The target is a DUF6273 domain-containing protein from Acholeplasmataceae. Its binding site consists mostly of loops, with a mix of aromatic rings, asparagines and arginines.

Target sequence: MKIGDLLLFGKYQFRVLEIDSNRALIITDEIIEKRPYHNTYESVTWETCDLRKYLNHEFYYTFTQEEQGRIIPVTNKNLNNPWYHTNGGNDTYDFIFLLDIFDVVCKYFGDSSKHLIRKSEKEKYWFAKRDENNINRLATYKGNNFWWWIRTPGRIPNTAVYIHGNPIGRVGINGNNVFFRTYTENRQGGIRPALWIKLD

The starting design is an 81-residue helical minibinder: GLTPAQRRESAAAYRRLKAQLESLARRARTGSPAQLRRIEAAIFGVQRQGNAQANDADLQKFPLVFDDAFDVVDEQTDRLR

Folding the sequences together gives this model.
């Protein structure tokens, strides 16, 4: 097993993001579902949002008991929005979670932590740059590019940060509304669950 | 799938919301601190309306348009510091 490998776990294909001696961090290779971040338009954090509840209950219990035994729960720190300081909230104990802004910028997608520092003249280039890093953030739902949630709060606490689906995987640091009603169906953001699994 | 009429409605909604955001961004380029606060609130209002009216194909574009408008607000905010 190496970083970037694809593997089947449960009913989904995952990509390996990180390996330490006895565990691996995996994320679904594509968007597996579209859901709202929360079920009402209100201030939330990752701790209090309905998407976290769904991932750690209904979604978690779609794995077999043997698969659940391989999932390693972790304490996640929930960072503030690095530009606008919107409160990330309390640490959470998660079996299944979303990546945060540090993960999608610095840790797994090749950009440096100085992209999280808001400059006096905003570098539009790094957000809009058609480069390998922004392209690697792109994700698909049923073969089509689509945007996807991360667990970092947006510009205000009624929003959550997301990754653009078109034309590149730009970080949507202002956030998108945690909830809105569509006229035909719930067509909120894509989800790409992440989890730690035991290695033998 | 959406009907042809629903697709036309979504495309028209996208064009209207995009034009609103472009107007807000133009005003933000020379906005005072008070005007920028009002413009920011208005951008979030358009964002909520767009999310309610767009189909899947047009919804992919709305986050980009909203982020571009906020970029202009931030550029002017930085100039006023």
């Amino acid at each position: 097993m190496k970083i970037g490998d694809l593997l089947l776990f449960g009913k989904y294909q995952f990509r390996v993001l990180e390996i330490d001696s006895n565990r691996a961090l995996i994320i679904t290779d594509e968007i597996i579902e579209k859901r709202p971040y929360h079920n009402t338009y209100e201030s939330v954090t990752w701790e209090t949002c309905d998407l976290r509840k769904y991932l750690n209950h209904e979604f978690y219990y779609t794995f077999t008991q043997e698969e659940q035994g391989r999932i390693i729960p972790v304490t996640n720190k929930n960072l503030n929005n690095p530009w606008y300081h919107t409160n990330g909230g309390n640490d959470t104990y998660d079996f299944i979670f979303l990546l945060d802004i540090f993960d999608v910028v610095c840790k797994y997608f090749g950009d440096s932590s100085k992209h999280l520092i808001r400059k006096s003249e905003k570098e539009k280039y790094w957000f809009a740059k058609r480069d390998e890093n922004n392209i690697n953030r792109l994700a698909t739902y049923k073969g089509n590019n689509f945007w996807w949630w991360i667990r970092t709060p947006g510009r205000i606490p009624n929003t959550a940060v997301y990754i653009h689906g078109n034309p590149i995987g730009r970080v949507g640091i202002n956030g998108n509304n945690v909830f809105f009603r569509t006229y035909t169906e719930n067509r909120q953001g894509g989800i790409r669950p992440a989890l730690w699994i035991k290695l033998d | 799938g959406l009907t042809p009429a629903q697709r036309r409605e979504s495309a028209a909604a996208y064009r209207r919301l995009k034009a609103q955001l472009e107007s807000l961004a133009r005003r933000a380029r020379t906005g005072s601190p008070a005007q920028l606060r009002r413009i920011e609130a208005a951008i979030f209002g358009v964002q909520r309306q767009g999310n309610a009216q767009a189909n899947d194909a047009d919804l992919q574009k709305f986050p980009l348009v909203f982020d571009d408008a906020f970029d202009v607000v931030d550029e002017q905010t930085d100039r006023l510091r």

All structures and outcomes here are computed, and none has been confirmed by experiment. Each trial is compared with the reference, the best design so far.

## Trial 1: D67E

Q: What does lengthening the binder's Asp67, in helix 3, to glutamate do?

A: The modelled interaction is essentially unchanged, and the starting design remains the reference. Aspartate hydrogen-bonds to target His164 and Asn174. Glutamate gives up the His164 bond but forms a salt bridge with target Arg170, which may compensate.

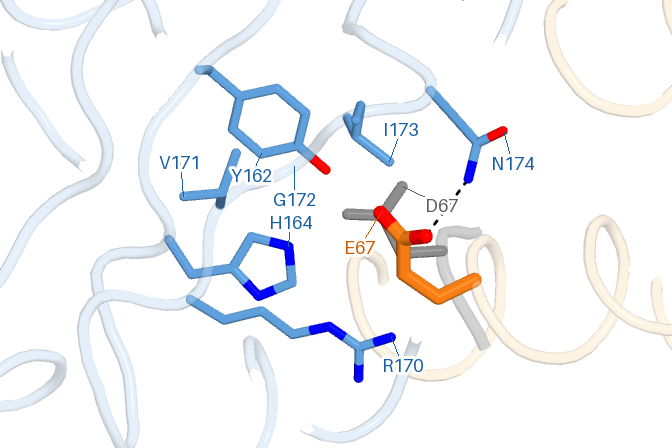
D67E, with the old side chain gray, the new one orange, and target residues, including His164, Arg170 and Asn174, blue. Dashes in these pictures mark polar contacts in a single prediction; the discussion ignores those that don't recur across predictions.

## Trial 2: A52Y

Q: How does tyrosine fare in place of Ala52 in the binder's helix 2?

A: It is predicted to weaken binding. Alanine grazes target Arg181, Thr182 and Tyr183, whereas tyrosine brushes only Thr182. Binder Asp56 also loses its salt bridge to target Lys34, suggesting that the bulk disturbs neighbouring contacts.

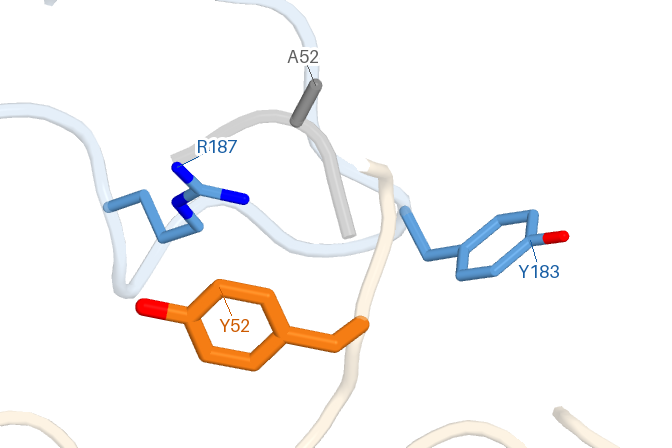
A52Y near target Tyr183 and Arg187, with the old binder overlaid on the new pose.

## Trial 3: L59M

Q: What if the binder's Leu59, in helix 3, becomes methionine?

A: The replacement is predicted to be tolerated, without displacing the reference. Leucine rests against target Arg187, while methionine finds no steady partner. A new contact between binder Leu64 and target Arg170 may offset that loss.

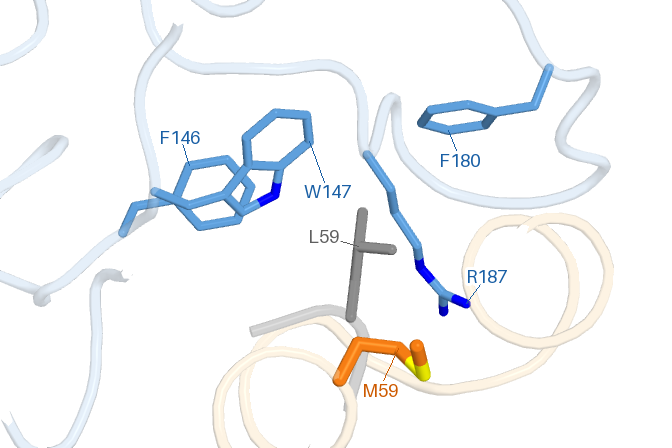
L59M among target Phe146, Trp147, Phe180 and Arg187.

## Trial 4: F70W

Q: What follows from enlarging Phe70, in the binder's helix 3, to tryptophan?

A: The modelled interface deteriorates sharply. Phenylalanine lies against target Arg155 and Asn174. The double ring may not fit there, but the variant cannot be placed reliably enough to tell.

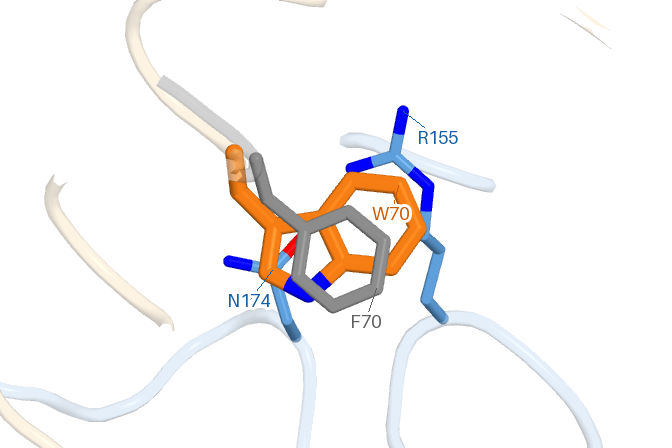
F70W overlaid on the reference pose, beside target Arg155 and Asn174.

## Trial 5: N51K and N55Q

Q: What happens when the binder's Asn51, in helix 2, becomes lysine and its loop residue Asn55 becomes glutamine?

A: The pair is predicted to be very damaging. Originally, Asn51 contacts target Phe180 and Asn55 skims target Tyr183. The variant's placement is uncertain, and neither replacement can be blamed alone.

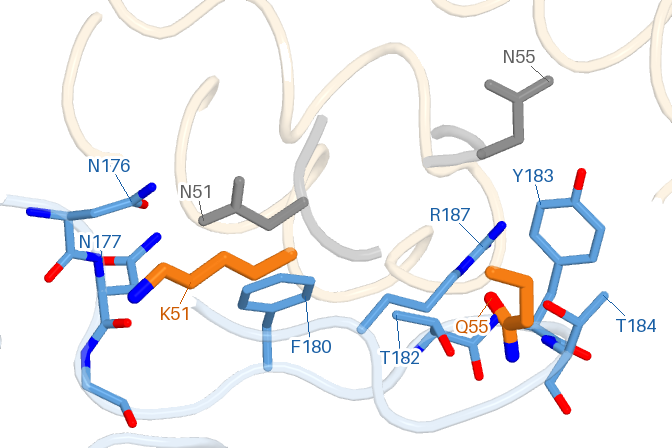
N51K and N55Q overlaid on the reference pose, near target Phe180, Tyr183 and Arg187.

## Trial 6: N51I

Q: How does isoleucine alone compare with the binder's Asn51?

A: This variant is predicted to bind more weakly. Although hydrophobic, isoleucine loses the contact with target Phe180 and only brushes Arg187. Binder Leu2 and Gln6 also part from target Thr184 and Tyr183. A compact polar side chain may suit this spot better.

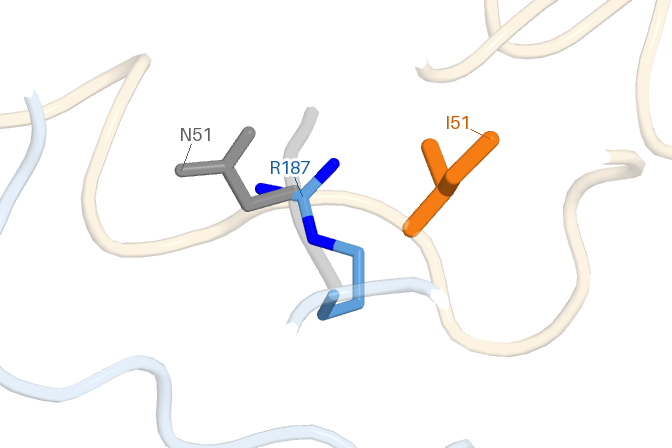
N51I near target Arg187, with the old binder overlaid on the new pose.

## Trial 7: F70H

Q: What does histidine do in place of the binder's Phe70?

A: The modelled interaction gets much weaker, and no dependable arrangement emerges. A smaller, more polar ring may be a poor substitute against target Arg155 and Asn174.

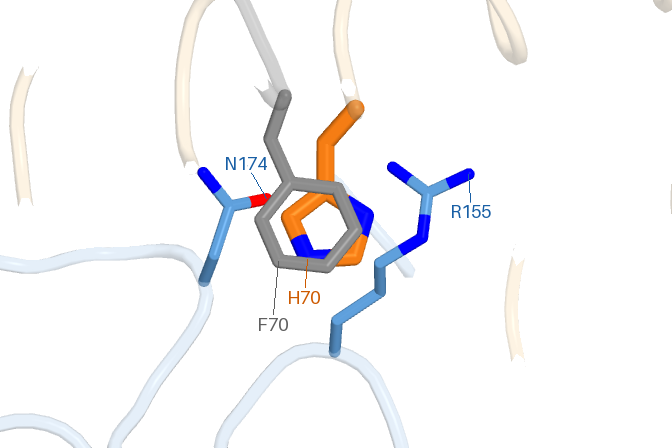
F70H beside target Arg155 and Asn174.

## Trial 8: N55D and F70Q

Q: What if the binder takes aspartate at loop position 55 and glutamine at position 70?

A: Together they are predicted to weaken binding greatly. The new contacts cannot be read with confidence. Losing hydrophobic packing against target Arg155 is a plausible cause, but the added charge at position 55 could also contribute.

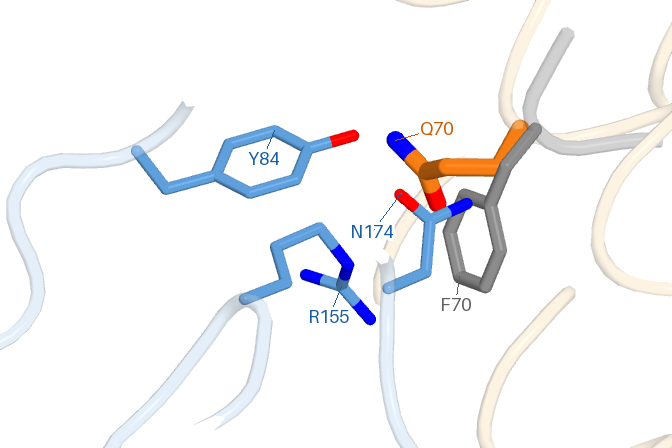
F70Q near target Tyr84, Arg155 and Asn174.

## Trial 9: Q60N

Q: What comes of shortening the binder's Gln60, in helix 3, to asparagine?

A: The modelled interface improves, and this design becomes the reference. Like glutamine, asparagine hydrogen-bonds to the backbone of target Asn145 and touches Phe146. It adds a bond to the target's Trp147 backbone and a contact with Gly165, while binder Ala52 gains a backbone-to-backbone bond with target Tyr183. These additions probably explain the gain.

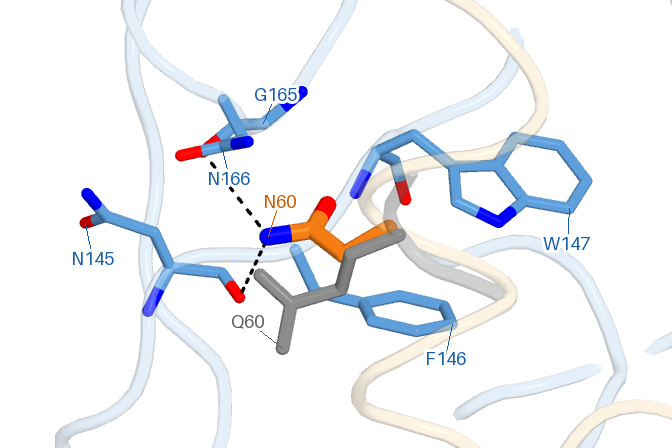
Q60N among target Asn145, Phe146, Trp147 and Gly165.

## Trial 10: A52R

Q: With Asn60 in place, how does arginine fare at binder position 52?

A: It is predicted to be highly damaging. The residue's backbone still bonds to target Arg187 but no longer to Tyr183, and a new bond from the binder's Asn51 backbone to Arg187 apparently cannot compensate. As with tyrosine, a large side chain seems unwelcome here.

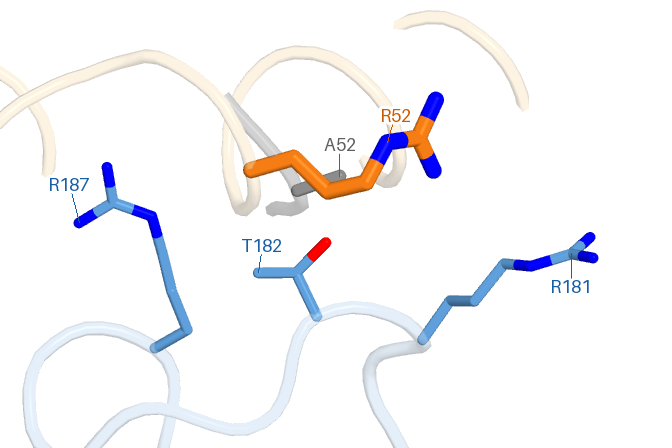
A52R near target Arg181, Thr182 and Arg187.

## Trial 11: D67H

Q: What happens when histidine replaces the binder's Asp67?

A: The design is predicted to bind far more weakly, with no trustworthy placement. In the reference, aspartate hydrogen-bonds to target Tyr162, His164 and Asn174. Since glutamate is tolerated in the model, this polar patch near target Arg170 appears to favor a carboxylate.

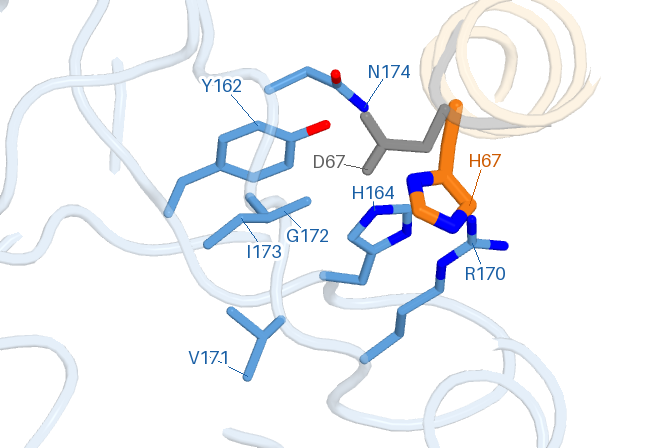
D67H overlaid on the reference pose, near target Tyr162, His164, Arg170 and Asn174.

## Trial 12: F70L

Q: How does leucine compare with the binder's Phe70?

A: The modelled interface deteriorates markedly. Leucine still meets target Arg155 and Asn174, but the binder shifts and its Ala52 loses the backbone bond to target Tyr183. Hydrophobicity alone seems insufficient, so shape may matter too.

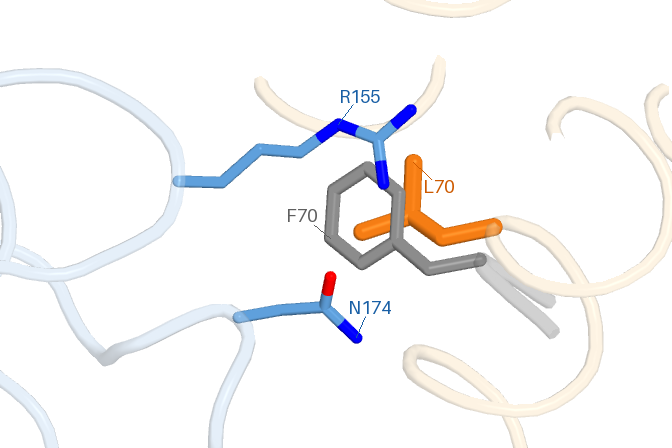
F70L beside target Arg155 and Asn174.

## Trial 13: D56Q

Q: What if Asp56, in the binder's helix 3, becomes a neutral glutamine?

A: The modelled interaction gets far weaker. Aspartate forms a salt bridge with target Lys34 and sits against Phe146 and Asn186, whereas glutamine merely grazes Arg187. The bond between binder Ala52 and target Tyr183 also disappears. The lost charge pair is a likely cause.

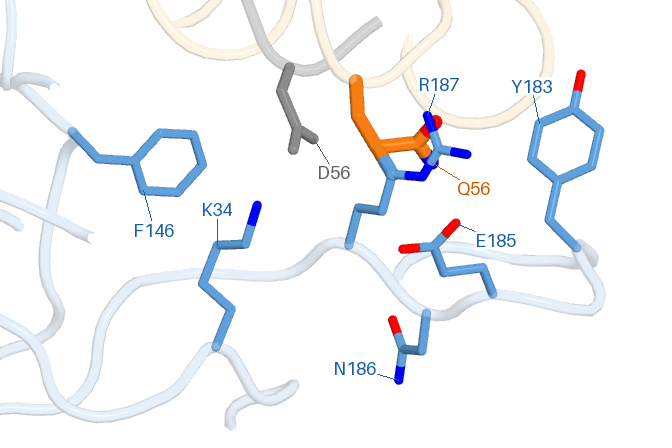
D56Q among target Lys34, Phe146, Asn186 and Arg187.

## Trial 14: P63M and F70M

Q: What do methionines do in place of both Pro63 and Phe70 in the binder's helix 3?

A: The pair is predicted to strengthen binding, and both join the reference. Pro63 touches target Tyr162 and His164, while Met63 touches Trp147 and Tyr162. Met70 keeps phenylalanine's partners, target Arg155 and Asn174. Binder Gln47 and Glu75 gain hydrogen bonds to target Asn176 and Tyr125, and binder Phe66 reaches Asn174, though Asn60 draws back from target Gly165.

Removing proline may regularize the helix, and flexible methionine may fit where branched leucine does not. Neither replacement is tested alone, so the credit cannot be divided.

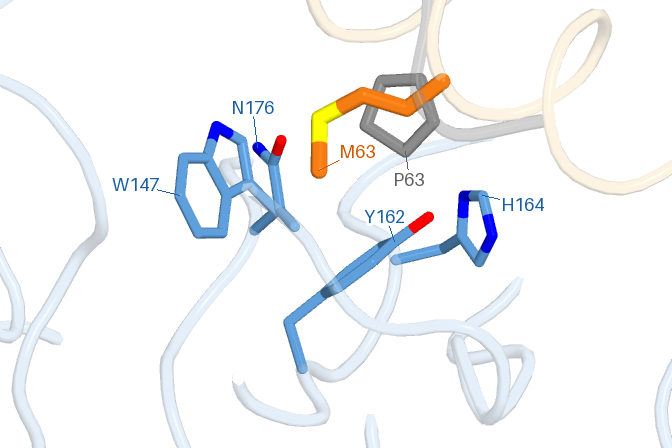
P63M near target Trp147, Tyr162, His164 and Asn176.

## Trial 15: N60Q

Q: With both methionines present, what comes of returning binder position 60 to glutamine?

A: The design is predicted to bind more tightly and becomes the reference. In this background, Asn60 only skims target Asn145, Trp147 and Gly165. Glutamine hydrogen-bonds to the Asn145 and Trp147 backbones and nestles against Phe146 and Trp147. That seems to outweigh binder Phe44 losing its contact with target Thr159, and binder Arg48 its hydrogen bond to target Tyr41. The preferred length at position 60 appears to depend on the rest of the helix.

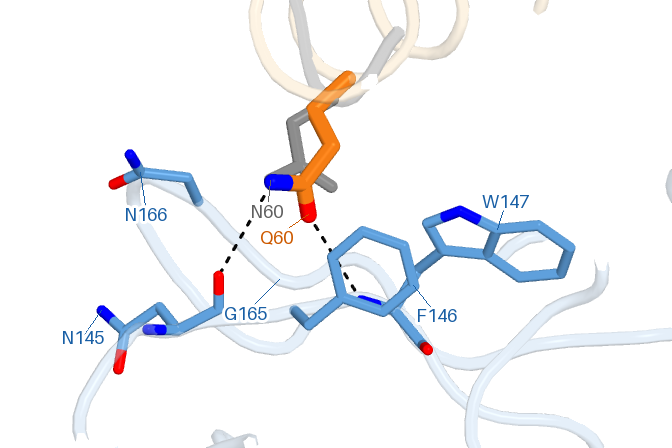
N60Q among target Asn145, Phe146, Trp147 and Gly165.

## What the target wants

The best design overall comes from trial 15: GLTPAQRRESAAAYRRLKAQLESLARRARTGSPAQLRRIEAAIFGVQRQGNAQANDADLQKFMLVFDDAMDVVDEQTDRLR

It differs from the start only by P63M and F70M, yet is predicted to bind far more tightly, with a confidently modelled interface.

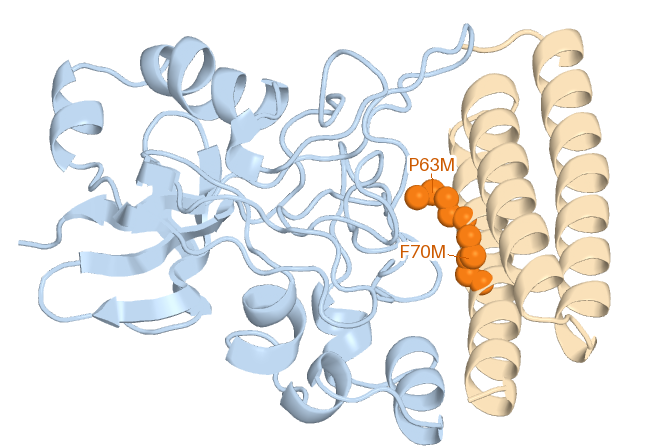
The final complex, with the target pale blue, the binder pale orange, and the P63M and F70M side chains as orange spheres.

The predictions favor an interface carried mainly by the binder's helix 3. It presents aspartate at 56 to target Lys34, and a carboxylate at 67 to the patch around target Tyr162, His164 and Asn174. Methionines at 63 and 70 are favored as a pair, lying against target Trp147 and Arg155 respectively. Position 60 needs an amide that reaches the target backbone at Asn145 and Trp147, which means glutamine once the methionines are present. In helix 2, the models prefer asparagine at 51 and a small alanine at 52.

The predictions argue against bulk at binder position 52, isoleucine at 51, removing the negative charge at 56 or 67, and tryptophan, histidine or leucine at 70.